# Designing a minibinder against a putative Se/S carrier protein-like domain

An arginine projected from a helix of the target, offering a binder both a charged tip and a long hydrocarbon stem. The site around it included small nonpolar side chains on the same helix and on neighboring strands. The target was a putative Se/S carrier protein-like domain-containing protein from Gammaproteobacteria.

Target sequence: MEEFLFLFHSTVGVVQTRKLLQASGVSFRVADIPRTLRGGCGLCIRLQCPPGTEQQWVLPGATQAIYRCEGEAFEQVAVYASSPG

The starting minibinder, 83 residues long: SEERARRARKELLKYAILAQLTGDPEVEEKAERYARYLFGRYEDGSEERRAIREFYDLLRAGGRRSRRFEELGERLVEILDSQ

Co-folded model of the target and the binder:
Amino acid sequence: MEEFLFLFHSTVGVVQTRKLLQASGVSFRVADIPRTLRGGCGLCIRLQCPPGTEQQWVLPGATQAIYRCEGEAFEQVAVYASSPG
Amino acid sequence: SEERARRARKELLKYAILAQLTGDPEVEEKAERYARYLFGRYEDGSEERRAIREFYDLLRAGGRRSRRFEELGERLVEILDSQ
């Protein structure tokens, strides 16, 4: 089990992902973005799962990035640039 | 002032979600302030004004742990996040 931090392009993505995590029973929490990170909205989701399984919570168009949490540090593991326009 | 309204929408949505999850009085106070500001920027009878009023009233009544408060916060996201 490791902790991952998800960033989102907008608050809708946070709500959508929270609903999926609630239904799955994964341990998670919604929180303010840490000061060292920037996202499209001011909220992030932190969740605990086995490494490699975090990808299943990605929502195309909604998820902006994923970080692995190590104490107070964050290692970027994925970035999703989405530009529907 | 359009920039202020855009920021206020983002901040309201952030604090509406956090208030539901934490119950932190400082977070609730911020949500209340942004709701008051935005309420005045929408026309009487609009969906936005109605949604903000219902959220504000329930927040002031101490209803933050209810499923209805969660639903009102999500409704605010659906209505305002596109603006």
């Amino acid at each position: 089990m490791e902790e991952f931090l998800f960033l989102f392009h907008s608050t809708v993505g946070v709500v959508q992902t929270r609903k999926l995590l609630q239904a799955s029973g994964v341990s998670f929490r919604v929180a303010d973005i840490p000061r060292t990170l920037r996202g499209g909205c001011g909220l992030c989701i932190r969740l605990q799962c086995p490494p490699g399984t975090e990808q299943q919570w990605v929502l195309p168009g909604a998820t902006q990035a994923i970080y692995r949490c190590e104490g107070e540090a964050f290692e970027q593991v994925a970035v999703y640039a989405s530009s529907p326009g | 002032s359009e920039e202020r309204a855009r920021r206020a929408r983002k901040e309201l949505l952030k604090y509406a979600i956090l208030a539901q999850l934490t119950g932190d009085p400082e977070v609730e106070e911020k949500a209340e302030r942004y709701a008051r500001y935005l309420f005045g920027r929408y026309e009487d009878g609009s969906e936005e004004r109605r949604a903000i009023r219902e959220f504000y009233d329930l927040l002031r009544a101490g209803g933050r742990r209810s499923r209805r408060f969660e639903e009102l916060g999500e409704r605010l996201v659906e209505i305002l996040d596109s603006q």

The binder met the target through its first and fourth helices. Each trial changed the best design so far, called the reference, and was compared with it. All structures were predicted, and every binding outcome was computed from them rather than measured.

## Trial 1: L18V and Q20E

Binder Leu18 lay against target Ala31 and Leu43, while binder Gln20 hydrogen-bonded to target Arg18. With L18V and Q20E, predicted affinity fell sharply. No reliable binding geometry emerged; valine may have been too short to reach the strands, but the two effects could not be separated.

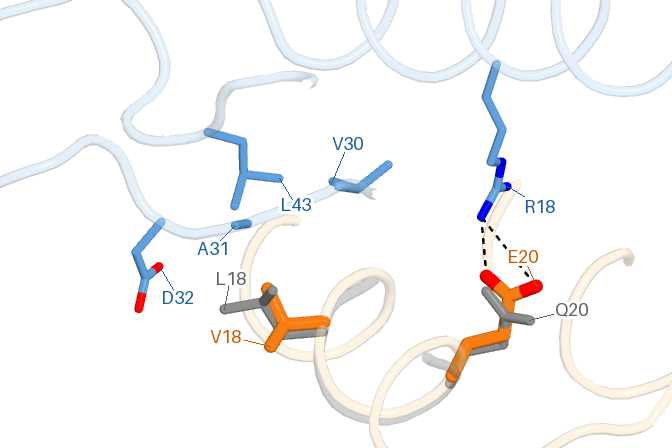
L18V and Q20E near target Arg18, Ala31 and Leu43, with old side chains gray, new ones orange and target residues blue. Here and below, any dashes link polar atoms that lie close in one sampled model; the description keeps to bonds found in a majority of the models.

## Trial 2: I17M and E74Y

I17M replaced a contact with target Leu43. E74Y replaced a glutamate that touched target Val15 and formed salt bridges with Arg18 and Lys19. Computed binding went far down, and the binder's placement became uncertain. Losing an acid opposite those basic residues was a plausible cause.

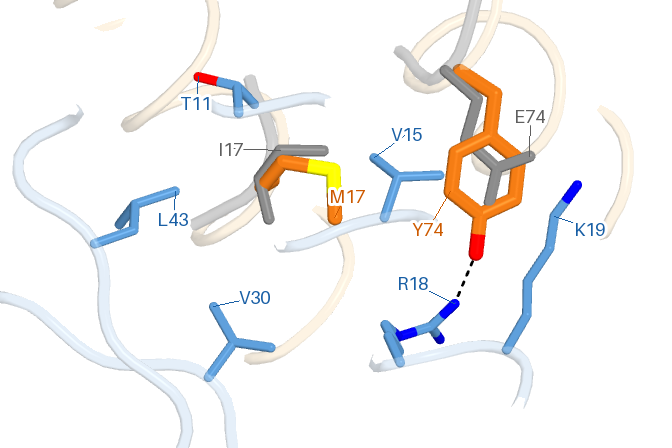
I17M and E74Y with target Val15, Arg18, Lys19 and Leu43.

## Trial 3: E70H and V77I

Binder Glu70 only grazed target Arg18 and Gln22, whereas binder Val77 nestled among target Thr11, Val12 and Val15. The E70H and V77I variant was predicted to bind worse. It yielded no trustworthy complex, leaving lost charge and added bulk as possible explanations.

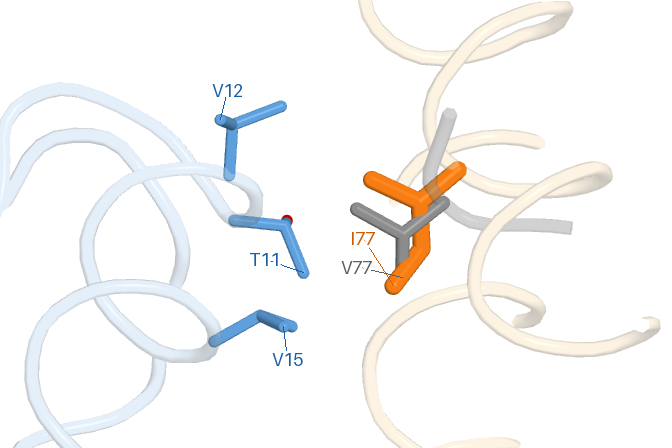
V77I beside target Thr11, Val12 and Val15.

## Trial 4: Q20L and L21Q

Q20L and L21Q swapped neighbors on the binder's first helix, where glutamine had hydrogen-bonded to target Arg18 and leucine had touched target Val30. Predicted affinity rose, and both changes entered the reference.

Binder Leu20 now rested on target Arg18, probably exploiting its hydrocarbon stem, while binder Gln21 kept the Val30 contact. Binder Ile17 and Leu18 gained packing on target Val15 and Val30, respectively, although a hydrogen bond to target Ser10 disappeared.

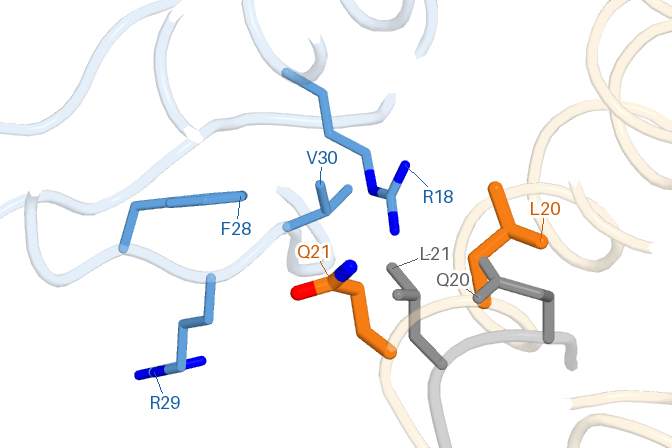
Q20L and L21Q with target Arg18, Arg29 and Val30.

## Trial 5: Q21L and K30R

Q21L restored leucine opposite target Val30, and K30R changed a second-helix residue with no lasting target contact. The pair was computed to be strongly unfavorable. Binder Leu21 touched target Val30 and Arg18, while binder Leu20 lost that arginine and other recently gained packing vanished. The first helix may have settled differently.

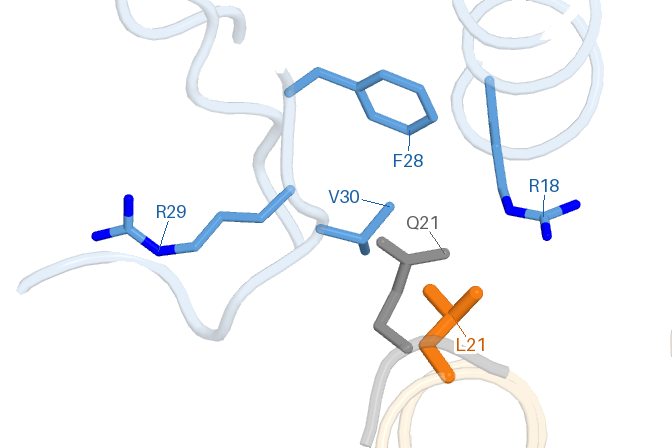
Q21L near target Arg18, Arg29 and Val30.

## Trial 6: L13S and V77Y

L13S shortened a residue that skimmed target Thr11, and V77Y enlarged the valine seated on target Thr11, Val12 and Val15. Predicted affinity fell steeply, with no dependable arrangement of the chains. Tyrosine was perhaps too large for the valine's place.

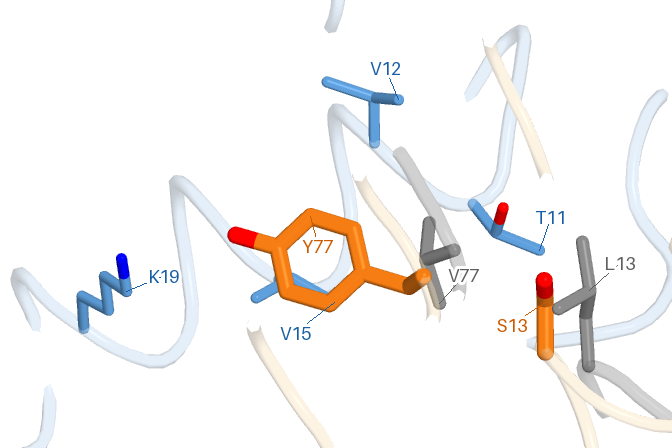
L13S and V77Y with target Thr11, Val12 and Val15.

## Trial 7: L13M and I17R

L13M changed the same marginal contact, while I17R replaced an isoleucine lying against target Val15, Val30 and Leu43. This design was predicted to bind much worse. Its contacts could not be assigned, but burying a charge on that nonpolar patch would probably have been costly.

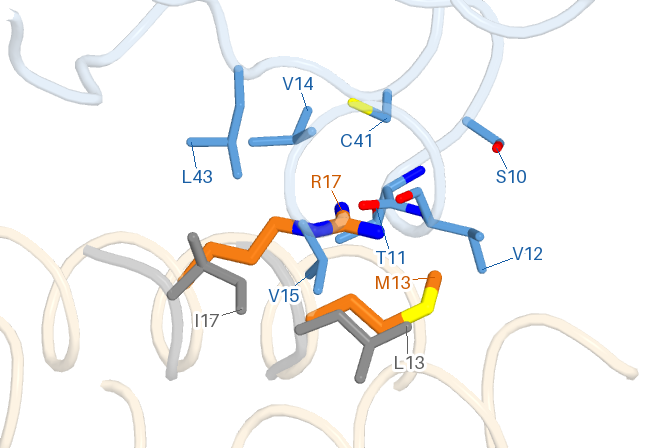
L13M and I17R, overlaid on the earlier design's pose, with target Thr11, Val15 and Leu43.

## Trial 8: K10Y

Binder Lys10, on the first helix, scarcely reached Cys41 in a target loop. With K10Y alone, computed binding went down sharply. The tyrosine packed against Cys41 and other contacts appeared, but binder Leu20 left target Arg18. Accommodating the ring may have disturbed more valuable packing farther along the helix.

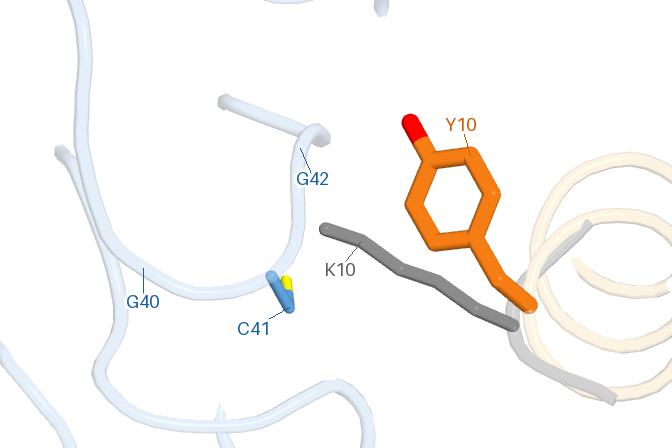
K10Y beside target Gly40, Cys41 and Gly42.

## Trial 9: Q21L and E74D

Q21L again replaced the glutamine on target Val30, and E74D shortened an acid that touched target Val15 and paired with Lys19. Predicted affinity fell. Binder Asp74 formed salt bridges with both target Arg18 and Lys19, yet binder Leu20 lost its Arg18 contact. The extra charge pairing apparently did not compensate.

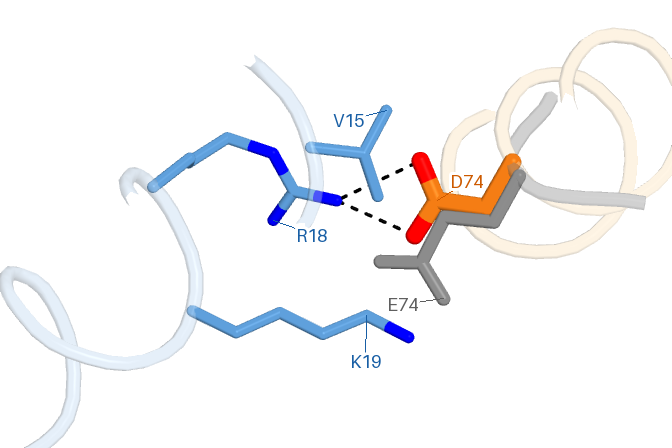
E74D with target Val15, Arg18 and Lys19.

## Trial 10: L18E

Binder Leu18 covered Val30, Ala31 and Leu43 on the target's strands. L18E was computed to be highly unfavorable. The glutamate gave up that packing and sat close to target Asp32, suggesting a double penalty of lost nonpolar contact and repulsion between acids.

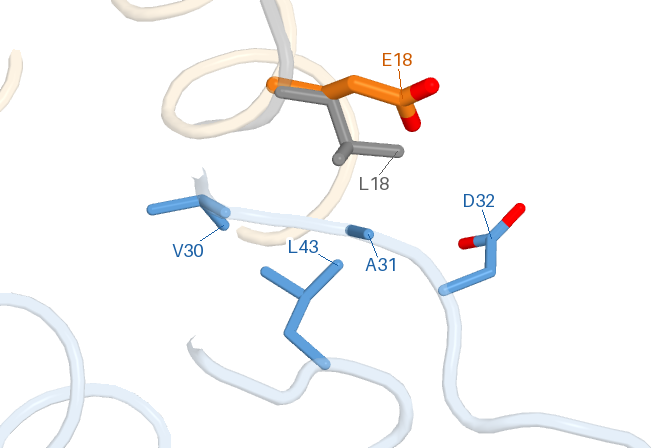
L18E near target Val30, Ala31, Asp32 and Leu43.

## Trial 11: K10F and E70T

K10F replaced the lysine bordering target Cys41, and E70T replaced a glutamate that by now formed a salt bridge with target Arg18. Computed binding went far down. Binder Phe10 lay on target Cys41 and Gly42, but the salt bridge was gone and binder Leu20 again lost Arg18. Either change could have contributed, though the pattern echoed K10Y.

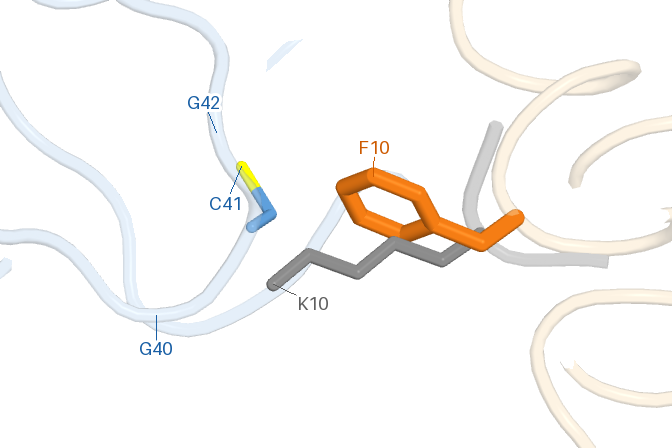
K10F beside target Gly40, Cys41 and Gly42.

## Trial 12: K10Q and K14W

K10Q changed that same peripheral lysine. K14W replaced one that paired with target Asp32 and leaned on Leu43. The variant was predicted to bind far worse and could not be placed with confidence. Tryptophan's inability to form the salt bridge offered one likely explanation.

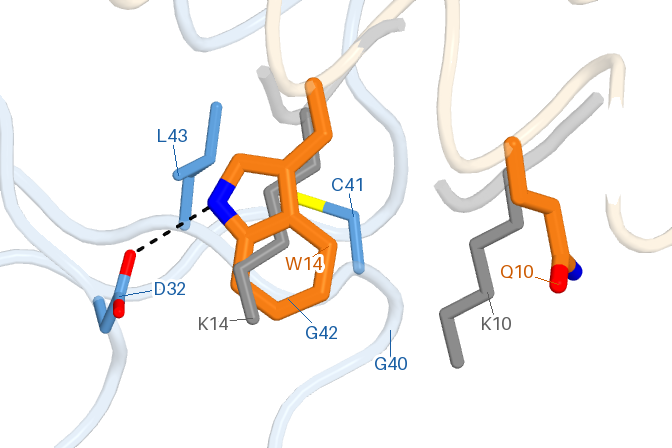
K10Q and K14W with target Asp32, Cys41 and Leu43.

## Trial 13: L18R and L20Q

L18R and L20Q replaced the binder leucines that rested on the target's strands and on its Arg18, respectively. Predicted affinity fell a long way, and no convincing complex remained. Making both positions polar probably removed too much hydrophobic contact.

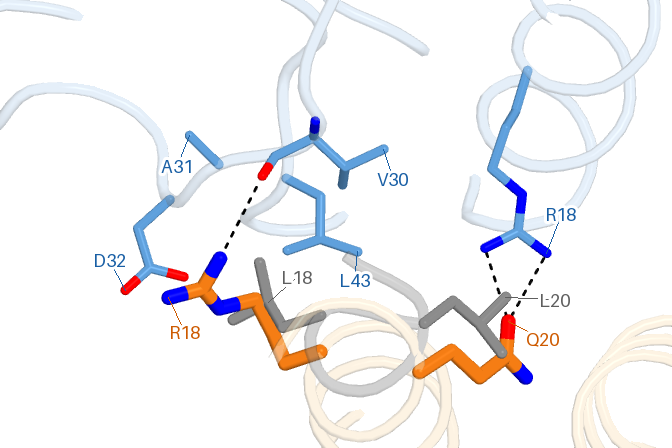
Binder changes L18R and L20Q with target Arg18, Val30 and Leu43.

## Trial 14: L72V and E78Y

L72V and E78Y changed fourth-helix residues that had no consistent contact with the target. Computed binding went up, and this design became the reference.

Binder Val72 still made no steady contact, and Tyr78 only brushed target Val12. Elsewhere, binder Ile17 gained packing on target Thr11 and Val14. A subtle repositioning was possible, but the changed residues' own contacts did not explain the gain.

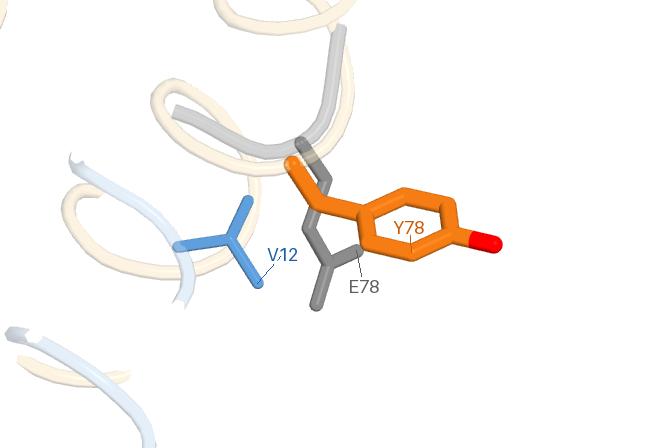
E78Y beside target Val12.

## Trial 15: I17V

Binder Ile17 now touched target Thr11, Val14, Val15, Val30 and Leu43, and I17V trimmed it by one carbon. Predicted affinity rose, so the valine was carried forward.

Of those partners it kept only Leu43. Binder Lys10 settled onto target Cys41, while the fourth helix lost some polar contacts. The smaller side chain may have let the first helix sit more comfortably, with fit mattering more than the number of neighbors.

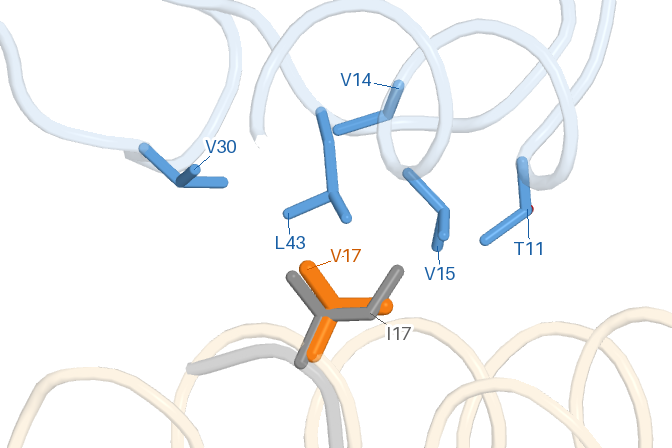
I17V with target Thr11, Val14, Val15, Val30 and Leu43.

## Trial 16: V17I and Q21L

V17I restored isoleucine opposite target Leu43. Q21L replaced a glutamine that now lay against target Arg29 and Val30 and hydrogen-bonded to the Val30 backbone. Together they were computed to be unfavorable. Binder Ile17 gained no new partner, and Leu21 touched target Arg18 and Val30 without the hydrogen bond. Lost packing at binder positions 10, 18 and 20 suggested a poorer fit.

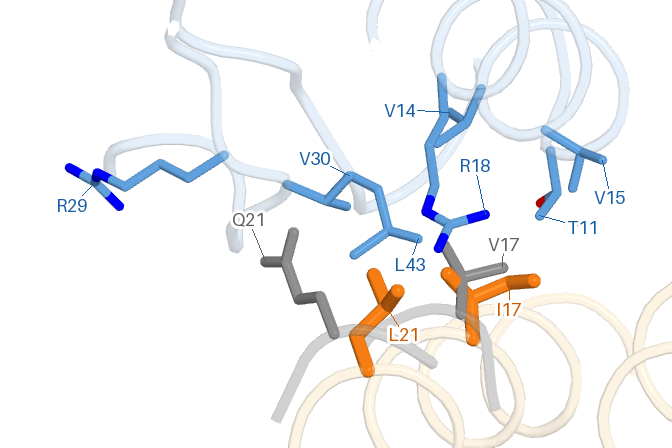
V17I and Q21L with target Arg18, Arg29, Val30 and Leu43.

## Trial 17: E70V and D81G

Binder Glu70 paired with target Arg18, while binder Asp81 touched target Thr11 and Val12 and hydrogen-bonded to their backbone. With E70V and D81G, computed binding went down. The replacements hardly reached Arg18 and Val12, respectively. Losing polar anchors probably outweighed a new contact between binder Tyr78 and target Val15.

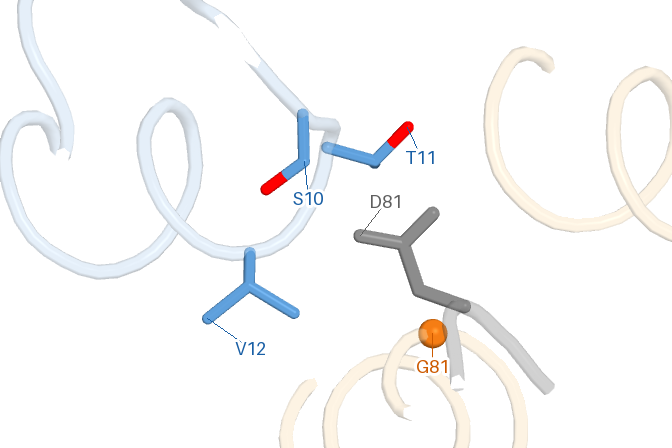
D81G near target Ser10, Thr11 and Val12.

## Trial 18: L20K and E74H

L20K replaced the leucine on target Arg18, and E74H replaced the glutamate that touched target Val15 and paired with Lys19. The design was predicted to bind much worse. Binder Lys20 found no stable partner, perhaps repelled by the arginine. Binder His74 kept the packing and hydrogen-bonded to target Arg18, but the Lys19 salt bridge was lost.

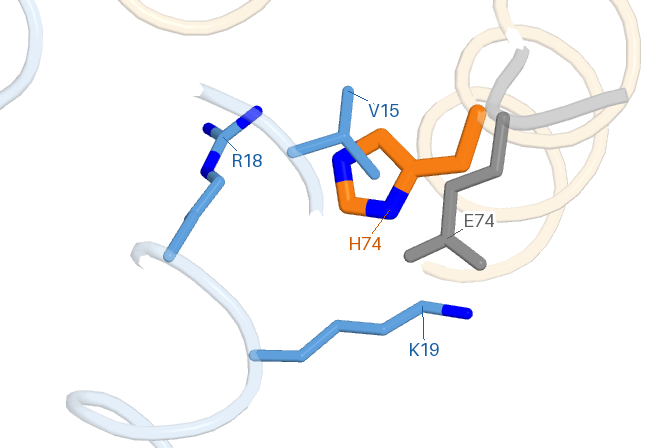
E74H with target Val15, Arg18 and Lys19.

## Trial 19: Q21L

On its own, Q21L replaced the glutamine that contacted target Arg29 and Val30, including the Val30 backbone. Predicted affinity fell. Leucine touched target Arg18 and Val30 but could not supply the hydrogen bond. As in every trial containing Q21L, binder Leu20 lost Arg18, suggesting that glutamine also helped position its neighbor.

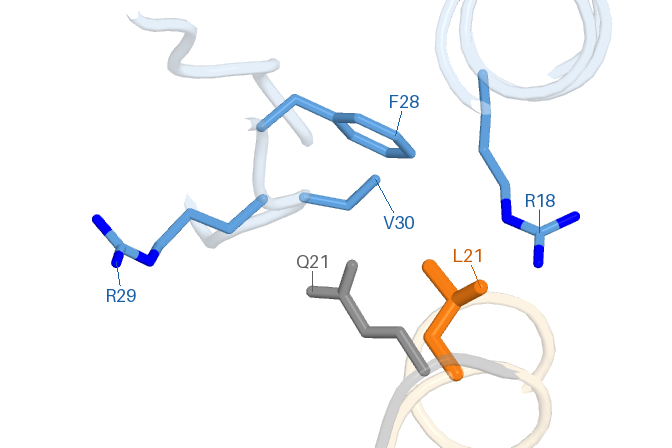
Q21L near target Arg18, Arg29 and Val30.

## What the predictions favored

The best design came from trial 15 and carried I17V, Q20L, L21Q, L72V and E78Y. It was predicted to bind far better than the starting design, with a confidently modelled interface.

Final sequence: SEERARRARKELLKYAVLALQTGDPEVEEKAERYARYLFGRYEDGSEERRAIREFYDLLRAGGRRSRRFEEVGERLVYILDSQ

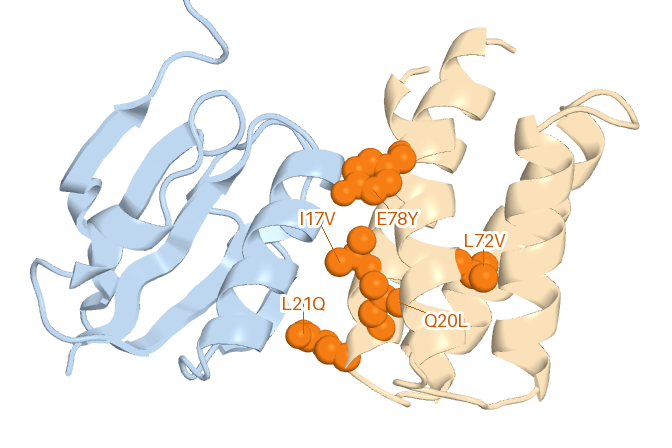
The final complex, with the target pale blue, the binder pale orange and side chains differing from the start as orange spheres.

On the binder's first helix, the predictions favored compact Val17 against target Leu43, nonpolar Leu18 over the target's strands, and Leu20 on target Arg18. Flanking these, they favored positive Lys14 opposite target Asp32 and polar Gln21 reaching the target's Val30 backbone.

On the fourth helix, they favored acids at positions 70 and 74 facing target Arg18 and Lys19, small Val77 with Tyr78 beside it on the target's helix, and Asp81 at the backbone of target Thr11 and Val12. These preferences, like those at binder positions 14 and 20, came from paired changes and were less certain.

The predictions disfavored an aromatic ring at binder position 10, an acid at 18 and leucine at 21. Paired changes also argued against positive charges at 17, 18 or 20, extra bulk at 77, and removing the acids that faced the target's basic residues.